A nanobody against the DNA/RNA-binding protein Alba

The target, Alba from Nitrososphaeria: MPKKNSNYNAPDDPEESKPEAPAQATPPAEKAPQEAKTERRFPPNHIYVGKKPIMSYAMSALIQLTQSEKIIIKARGMAISRAVDVAEIVTKRLGNNAFAVKDIRIDTELVGSGEESRNVSTIEIVVGKK

The starting nanobody (VHH): QVQLQESGGGLVQAGGSLRLSCAASGRTSSIVAMGWFRQAPGKEREFVATVIRAISLIVYADFVKGRFTLSRDNAKNMVYLQMNSLKPEDTAVYYCGAIDINSNYTSRNDADYWGQGTQVTVSS

Co-folded model of the target and the binder:
Amino acid sequence: MPKKNSNYNAPDDPEESKPEAPAQATPPAEKAPQEAKTERRFPPNHIYVGKKPIMSYAMSALIQLTQSEKIIIKARGMAISRAVDVAEIVTKRLGNNAFAVKDIRIDTELVGSGEESRNVSTIEIVVGKK
Amino acid sequence: QVQLQESGGGLVQAGGSLRLSCAASGRTSSIVAMGWFRQAPGKEREFVATVIRAISLIVYADFVKGRFTLSRDNAKNMVYLQMNSLKPEDTAVYYCGAIDINSNYTSRNDADYWGQGTQVTVSS
Repeated sequence: MPKKNSNYNAPDDPEESKPEAPAQATPPAEKAPQEAKTERRFPPNHIYVGKKPIMSYAMSALIQLTQSEKIIIKARGMAISRAVDVAEIVTKRLGNNAFAVKDIRIDTELVGSGEESRNVSTIEIVVGKK
Repeated sequence: QVQLQESGGGLVQAGGSLRLSCAASGRTSSIVAMGWFRQAPGKEREFVATVIRAISLIVYADFVKGRFTLSRDNAKNMVYLQMNSLKPEDTAVYYCGAIDINSNYTSRNDADYWGQGTQVTVSS
């Protein structure tokens, strides 16, 4: 098998899924979704897809499905196709016949402020046990 | 960086059994799934069975229908495929395959590392 050094966007920061330098990322999202200890970290059954390898999100999803009846795979903007890939890995490639997509929700969020605001597409993919 | 070596193939009559073994060596810590794939003459390689390391989930292709059982020995980095009730349509080269945590999205019939394959021939 040839080794693949193709098609991943090399310079994009792989950790851009949720930009978080502690100094910067703490103001709005840092405390809200994640940090009040255990209860205020991300909801345990939500997977927010960013720029890490898609297989790592798929592994997180599979682990959560041993602990939860359903999970929600979430993404915005350019990460949406990656979220679809994660769902397909979980339900078809690695978790075949054990899990299925239960619901898909798409929406638009306005991000930014004033004249710099822009619409960003969003997706939520609900995956559960068959 | 990961090497996979299969063994256990051979010729068997329909209804018979074979047990395949696969040994992994090298930098195996990044492997998230490992298992078996097969390629019959003139056909594309297809997924047979894999184990997902983190949750010990074993997944089988639909055509297996309970005839094959995947098992593993983590201490030896070994994966086994017990094949029972073999049919002539199971004749193929069987490949051990492993999926890396850094894998790009691929079809379930693909993997990042492959062994050389072992021939299974089921006579009618």

The site is largely helical. One stretch of the target presents Met55, Ser56, Met59, Leu62, Ile63 and Thr66, and another runs from Asp85 through Ile89, Lys92, Arg93 and Leu94 into a loop. Both chains are numbered sequentially, without an antibody numbering scheme. All structures and binding effects described here are computed, not measured. Each trial mutates the parent, the best design up to that point, and is compared with it.

Trial 1. Probably, I52V+T106V leaves the binder holding the target more tightly. In CDR2, the smaller Val52 keeps the contacts of Ile52 with the target's Met59, Leu62 and Leu94. In CDR3, Thr106 made a backbone hydrogen bond to target Arg93, whereas Val106 packs against target Asp85. The pose shifts: binder Ile101 leaves target Met55, and binder Ser103 gains packing and a backbone hydrogen bond there. Neither mutation can be credited alone, and both are carried forward.

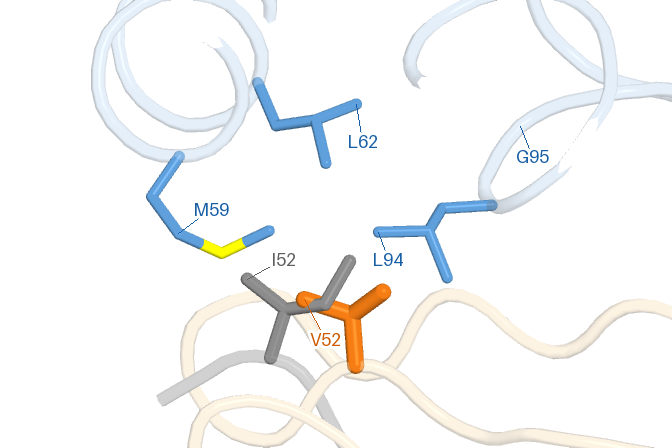
I52V beside target Met59, Leu62 and Leu94, with the old side chain gray, the new one orange and the target's residues blue. In every panel, a dashed line is a polar contact in that particular model; the text goes by what most predictions agree on, which may be fewer bonds.

Trial 2. With V32I+I101V, the binder may well bind much less avidly. Ile32 in CDR1 touches the target's Met55 and Met59, as valine did. Val101 in CDR3 still hydrogen-bonds to target Ser56 but loses the packing that isoleucine supplied. Crowding at one position or underfilling at the other could be responsible. The parent stays.

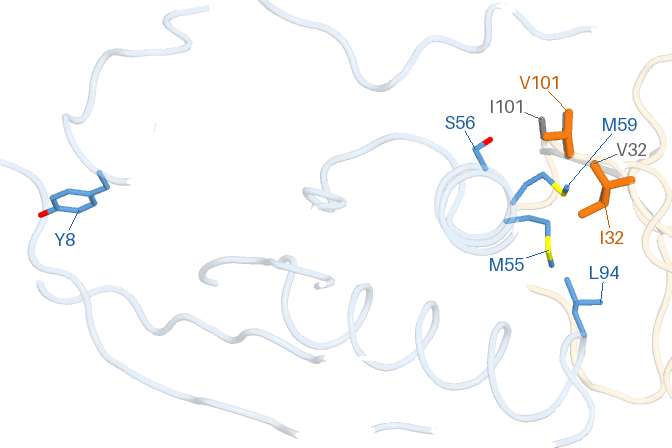
V32I+I101V with target Met55, Ser56 and Met59.

Trial 3. Once I58R+S107D is in place, the binder is predicted to bind more tightly. Position 58 in CDR2 has no steady target contact with either side chain. Asp107 in CDR3 keeps the backbone hydrogen bond that serine made to target Arg93, and the pose shifts. A negative charge may suit this basic part of the target, although the contacts show no new salt bridge. The pair joins the parent.

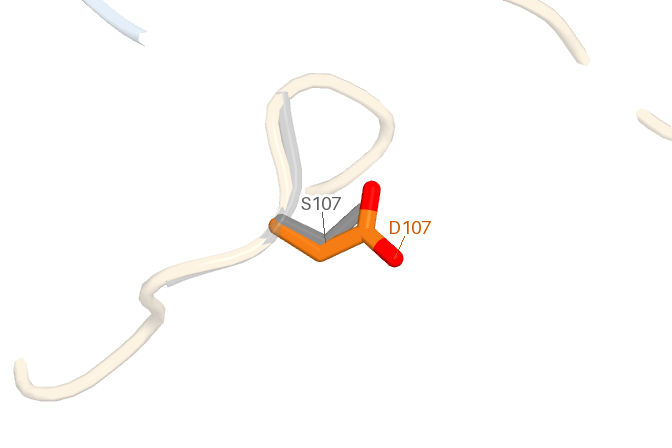
S107D, with the old binder laid onto the new pose and no target residue near enough to draw.

Trial 4. R58I probably leaves binding about as tight as before. Neither residue engages the target steadily. Since this reversion keeps Asp107, it suggests that S107D supplied the previous gain. The parent retains Arg58.

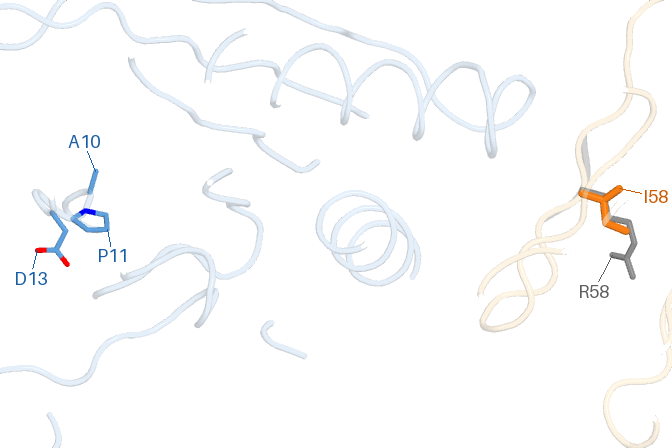
R58I with target Ala10, Pro11 and Asp13.

Trial 5. With S103Y, the binder may well bind far less avidly. Ser103 in CDR3 packs against target Met55, and their backbones share a hydrogen bond. The variant cannot be placed confidently on the target, so its contacts are unknown. An aromatic ring is plausibly too large for so close an approach, and serine stays.

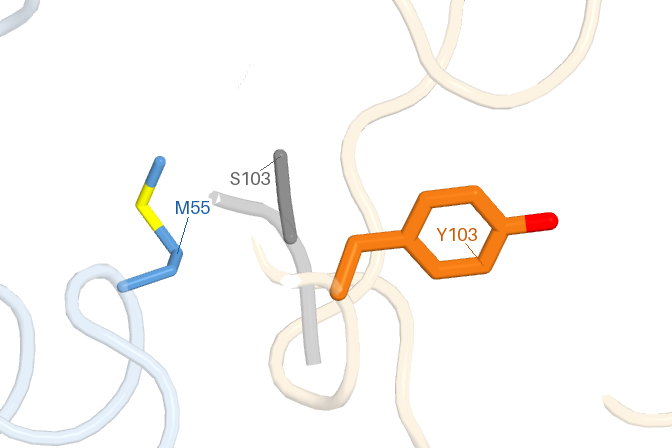
S103Y by target Met55, with the variant laid onto the parent's pose.

Trial 6. Once D100S is introduced, the binder is expected to bind more loosely. Aspartate and serine alike only graze target Met55. The pose shifts, bringing binder Val52 onto target Leu62 and taking binder Asn102 off target Pro53. Asp100 is kept; it may help shape CDR3, as its direct contact explains little.

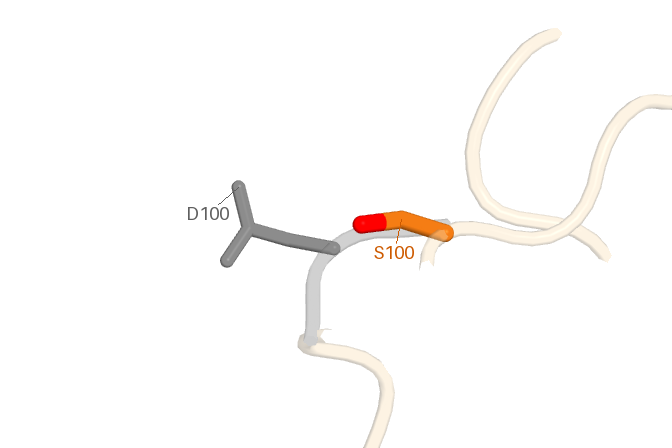
D100S, with no target residue close enough to be shown.

Trial 7. Probably, I101L+V106P leaves the binder much more weakly bound. Leu101 packs on the target's Met55 and Ser56, but lacks isoleucine's backbone hydrogen bond to Ser56 and its contact with Met59. Pro106 gives up valine's packing on target Asp85 and Ile89 and just brushes Arg93. Binder Val59, Ile99 and Asn102 also lose contacts as the pose moves. Either mutation could distort CDR3, and neither is kept.

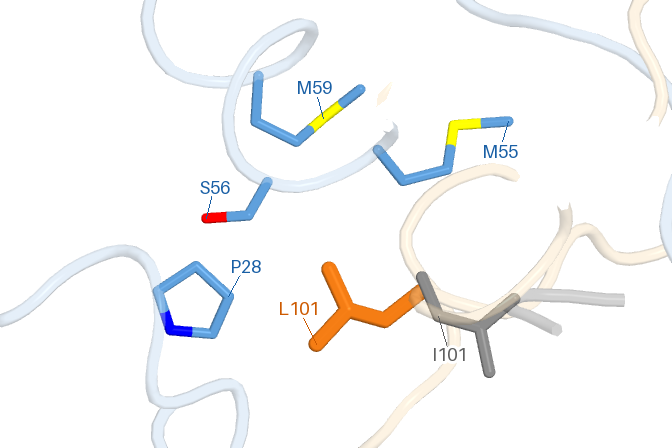
I101L with target Met55, Ser56 and Met59.

Trial 8. With R53Y+I99D, predicted binding falls steeply, and no reliable pose emerges. Binder Arg53 in CDR2 has no steady target contact, while Ile99 in CDR3 packs against the target's Met55 and Arg93. Burying a carboxylate beside methionine is a likely cost, but the tyrosine may contribute too. The parent is unchanged.

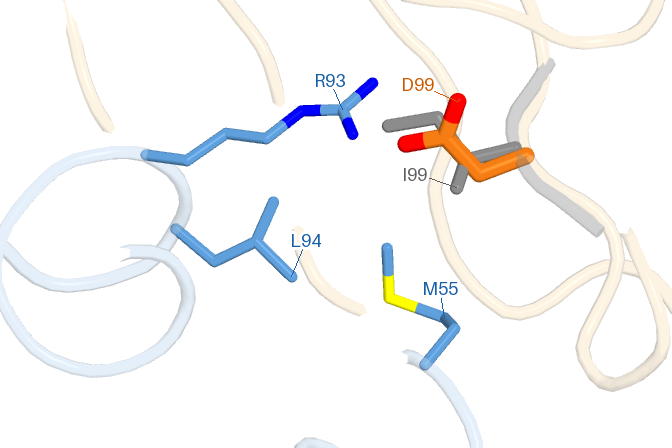
I99D among target Met55, Arg93 and Leu94, with the variant laid onto the parent's pose.

Trial 9. Once L57K+V106I is made, the binder is predicted to bind far more loosely. Leu57 in CDR2 rests on the target's Leu94, Gly95 and Phe99, whereas lysine only skims Gly95, Asn96 and Ala98. Ile106 preserves the packing on target Asp85 and Ile89, and binder Val59 loses target Gly95 in the shifted pose. The contacts point to the loss of a hydrophobic anchor at 57, though that mutation is not isolated. Both are dropped.

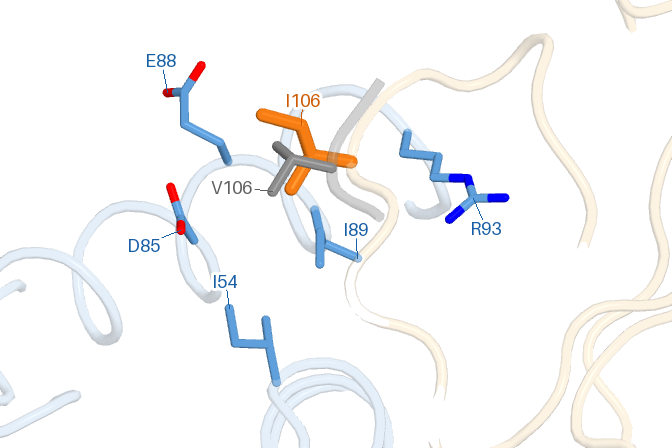
V106I with target Asp85, Ile89 and Arg93.

Trial 10. S103P+R108Q probably weakens binding greatly. In the parent, Ser103 shares a backbone hydrogen bond with target Met55, while Arg108 in CDR3 bonds to the backbone of target Lys92 and packs on Arg93. Proline has no amide hydrogen, and glutamine is shorter than arginine and uncharged, so both attachments could suffer. No dependable pose is available to tell, and the parent stands.

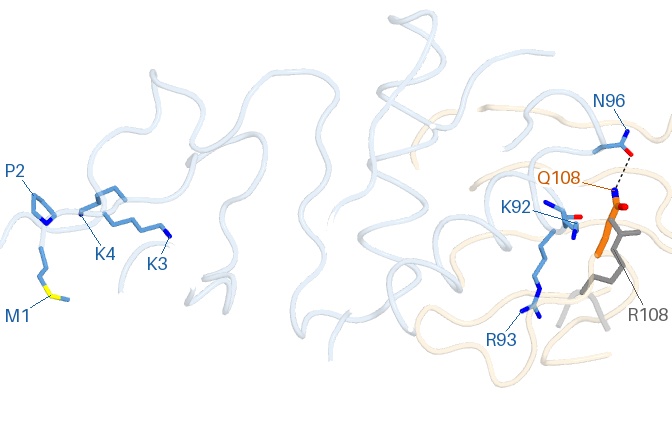
R108Q with target Lys92, Arg93 and Asn96.

Trial 11. With V106I+R108Y, the binder may well bind much less avidly. Ile106 again retains the contacts with target Asp85 and Ile89. Tyr108 packs on the target's Lys92 and Arg93 but makes no hydrogen bond to the Lys92 backbone. The pose shifts, with binder Val52 gaining target Leu62 and binder Val59 losing target Leu94. The pair is discarded.

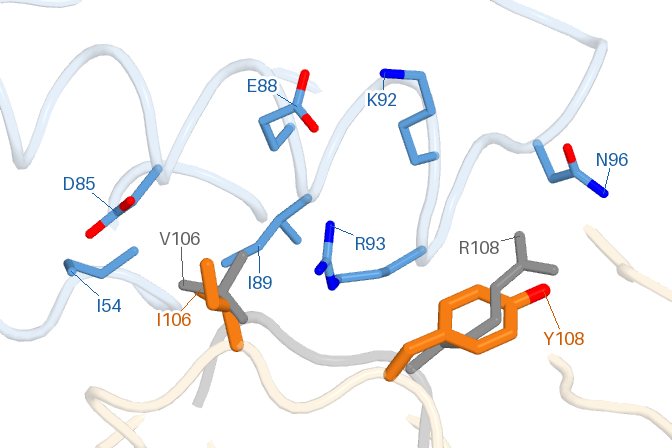
V106I+R108Y with target Asp85, Ile89, Lys92 and Arg93.

Trial 12. Once R108Y is made alone, the binder is expected to bind far more loosely. The pose moves, and the ring makes only glancing contact with target Lys92 and Arg93. This mutation is thus enough for a large loss, leaving the effect of Ile106 unresolved. Arg108 stays, its long, flexible side chain apparently offering a hydrogen bond that tyrosine cannot reproduce.

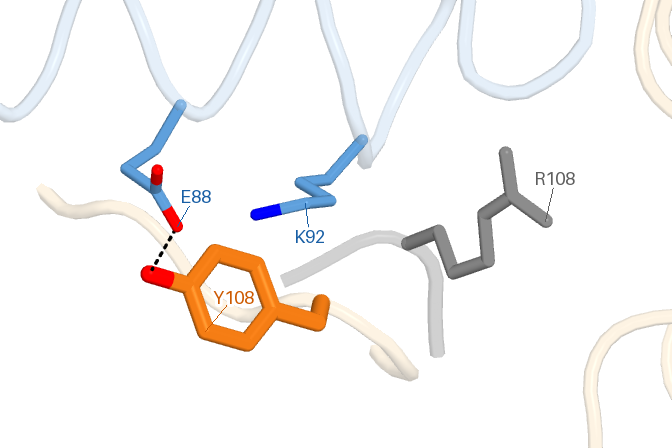
R108Y near target Glu88 and Lys92, with the old binder laid onto the new pose.

Trial 13. Probably, V106T leaves the binder less tightly bound. Threonine matches valine in shape but swaps a methyl for a hydroxyl. In the shifted pose, packing on target Asp85 and Ile89 fades to a light touch on these and Arg93, although binder Val52 gains target Leu62. In this parent a nonpolar group seems to fit better beside Ile89, and Val106 remains.

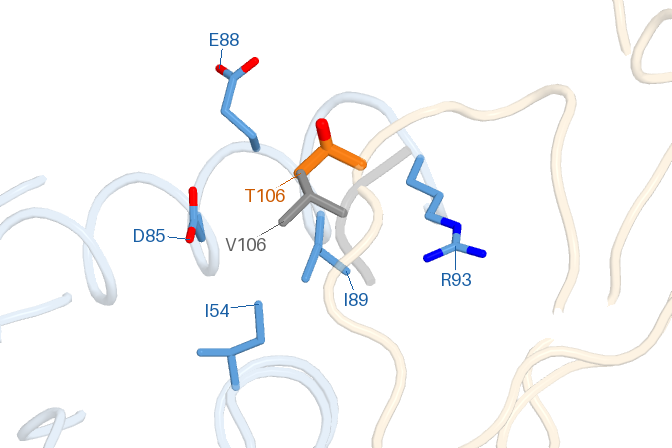
V106T with target Asp85, Ile89 and Arg93.

Trial 14. With N102Q+D110P, the binder may well lose much of its avidity. Both sit in CDR3. The longer Gln102 loosens asparagine's packing on target Pro53, and Pro110 loses aspartate's backbone hydrogen bond to target Arg93. As the pose changes, binder Val32, Val52 and Ile55 lose the target's Met55, Leu94 and Thr66, respectively. The disturbance spreads beyond CDR3 and cannot be assigned to one mutation. Neither is retained.

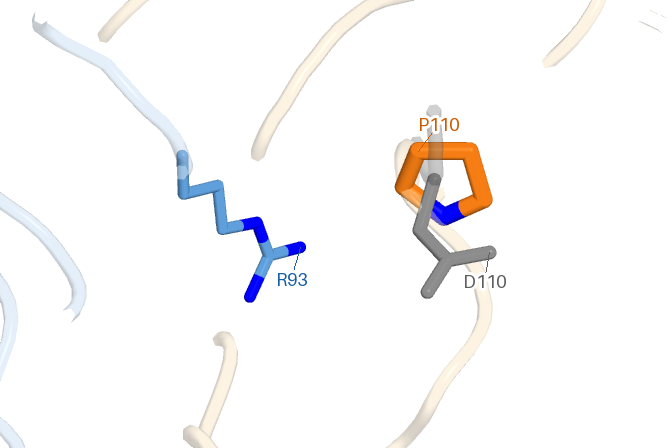
D110P by target Arg93, with the old binder laid onto the new pose.

Trial 15. Once Y105S is in place, the binder is predicted to bind more tightly. This CDR3 position hydrogen-bonds to target Arg93 through its backbone, with either side chain. The pose shifts, and perhaps removing the ring lets the loop settle, but the contacts do not explain the gain. The variant becomes the parent.

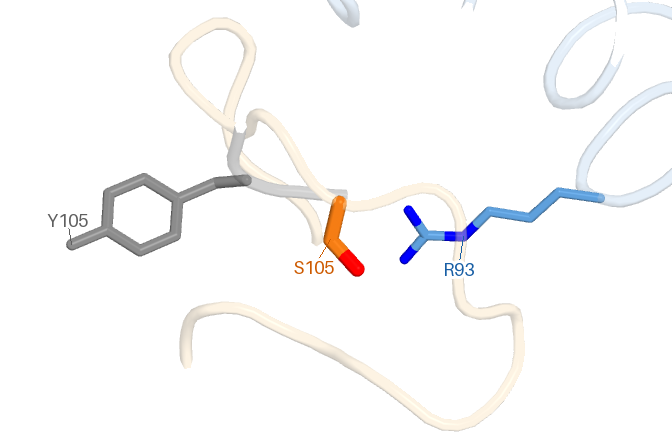
Y105S with target Arg93.

Trial 16. S103P probably leaves the binder far less tightly bound. Proline packs on the target's Ile54 and Met55 but loses the backbone hydrogen bond to Met55. The pose shifts, trading several contacts across all three CDRs. Together with the tyrosine result, this suggests that position 103 needs both a small side chain and a free backbone amide. Ser103 stays.

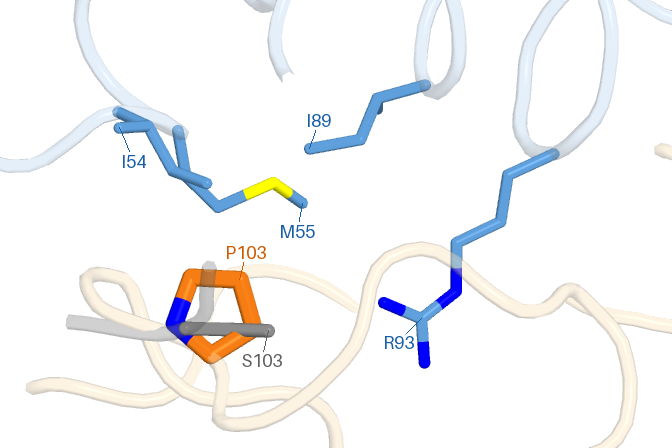
S103P with target Ile54 and Met55, the old binder laid onto the new pose.

Trial 17. With N104D+V106T, the binder may well bind much as before. Asp104 in CDR3 keeps asparagine's hydrogen bond to the backbone of target Ile54, and packs on Ile54 in place of Pro53. In this shifted pose, Thr106 does pack on target Asp85 and Ile89. Its earlier cost may therefore depend on its neighbors, or be offset by Asp104. The parent is retained.

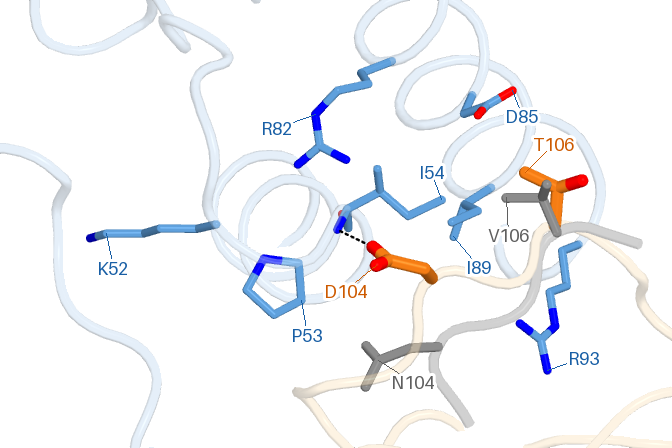
N104D+V106T with target Pro53, Ile54, Asp85 and Ile89.

Trial 18. Once S30Y+V59L is introduced, the binder is expected to bind about as before. Position 30 in CDR1 has no steady target contact either way. Leu59 in CDR2 keeps target Leu94 and exchanges Gly95 for Asn96 and Asn97, while the shifted pose lets the backbone of binder Arg58 bond to Asn97. This edge of the site seems to accommodate a larger aliphatic group without benefit, and the parent stays.

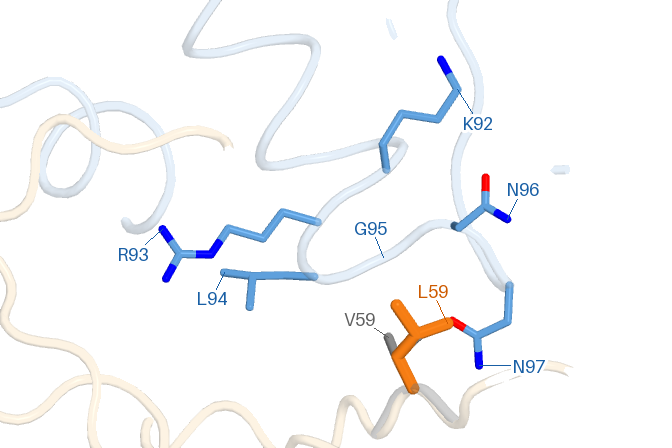
V59L with target Leu94, Gly95, Asn96 and Asn97, the old binder laid onto the new pose.

The best design comes from trial 15 and carries I52V+I58R+Y105S+T106V+S107D. Its modelled interface is confident, and it is predicted to bind far better than the starting nanobody.

Its sequence: QVQLQESGGGLVQAGGSLRLSCAASGRTSSIVAMGWFRQAPGKEREFVATVVRAISLRVYADFVKGRFTLSRDNAKNMVYLQMNSLKPEDTAVYYCGAIDINSNSVDRNDADYWGQGTQVTVSS

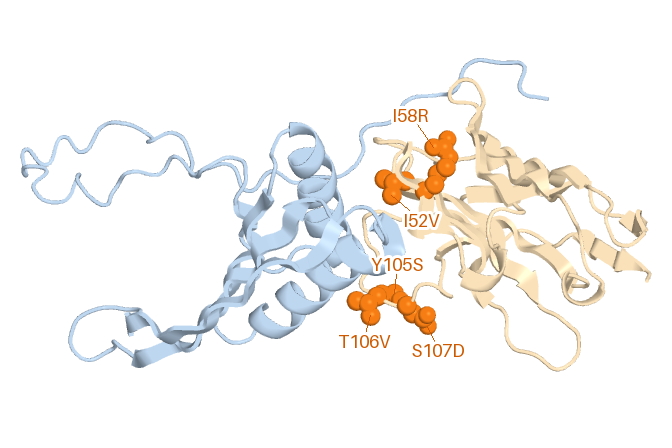
The whole final complex, with the target pale blue, the binder pale orange and the side chains that differ from the start as orange spheres.

The predictions favor aliphatic side chains over the target's hydrophobic surface. Binder Val32, Val52, Ile55, Leu57 and Val59 together cover the target's Met55, Met59, Leu62, Leu94 and Phe99. In CDR3, Ile99 rests on target Met55 and Arg93, Ile101 on Ser56, and Val106 on Asp85 and Ile89.

They also favor a CDR3 held by hydrogen bonds involving the main chain. Binder Ile101, a small Ser103 and Asn104 engage the target backbone from Ile54 to Ser56. The backbones of binder Ser105, Asp107 and Asp110 converge on target Arg93, and binder Arg108 reaches the backbone of target Lys92. Serine is preferred to tyrosine at 105, and aspartate to serine at 100 and apparently at 107, while positions 30 and 58 look permissive.

The clearest things to avoid are tyrosine or proline at binder position 103 and tyrosine at 108. Charges at 57 or 99, proline at 106 or 110 and reshaping Ile101 also fare poorly in the predictions, although each appears only alongside a second mutation.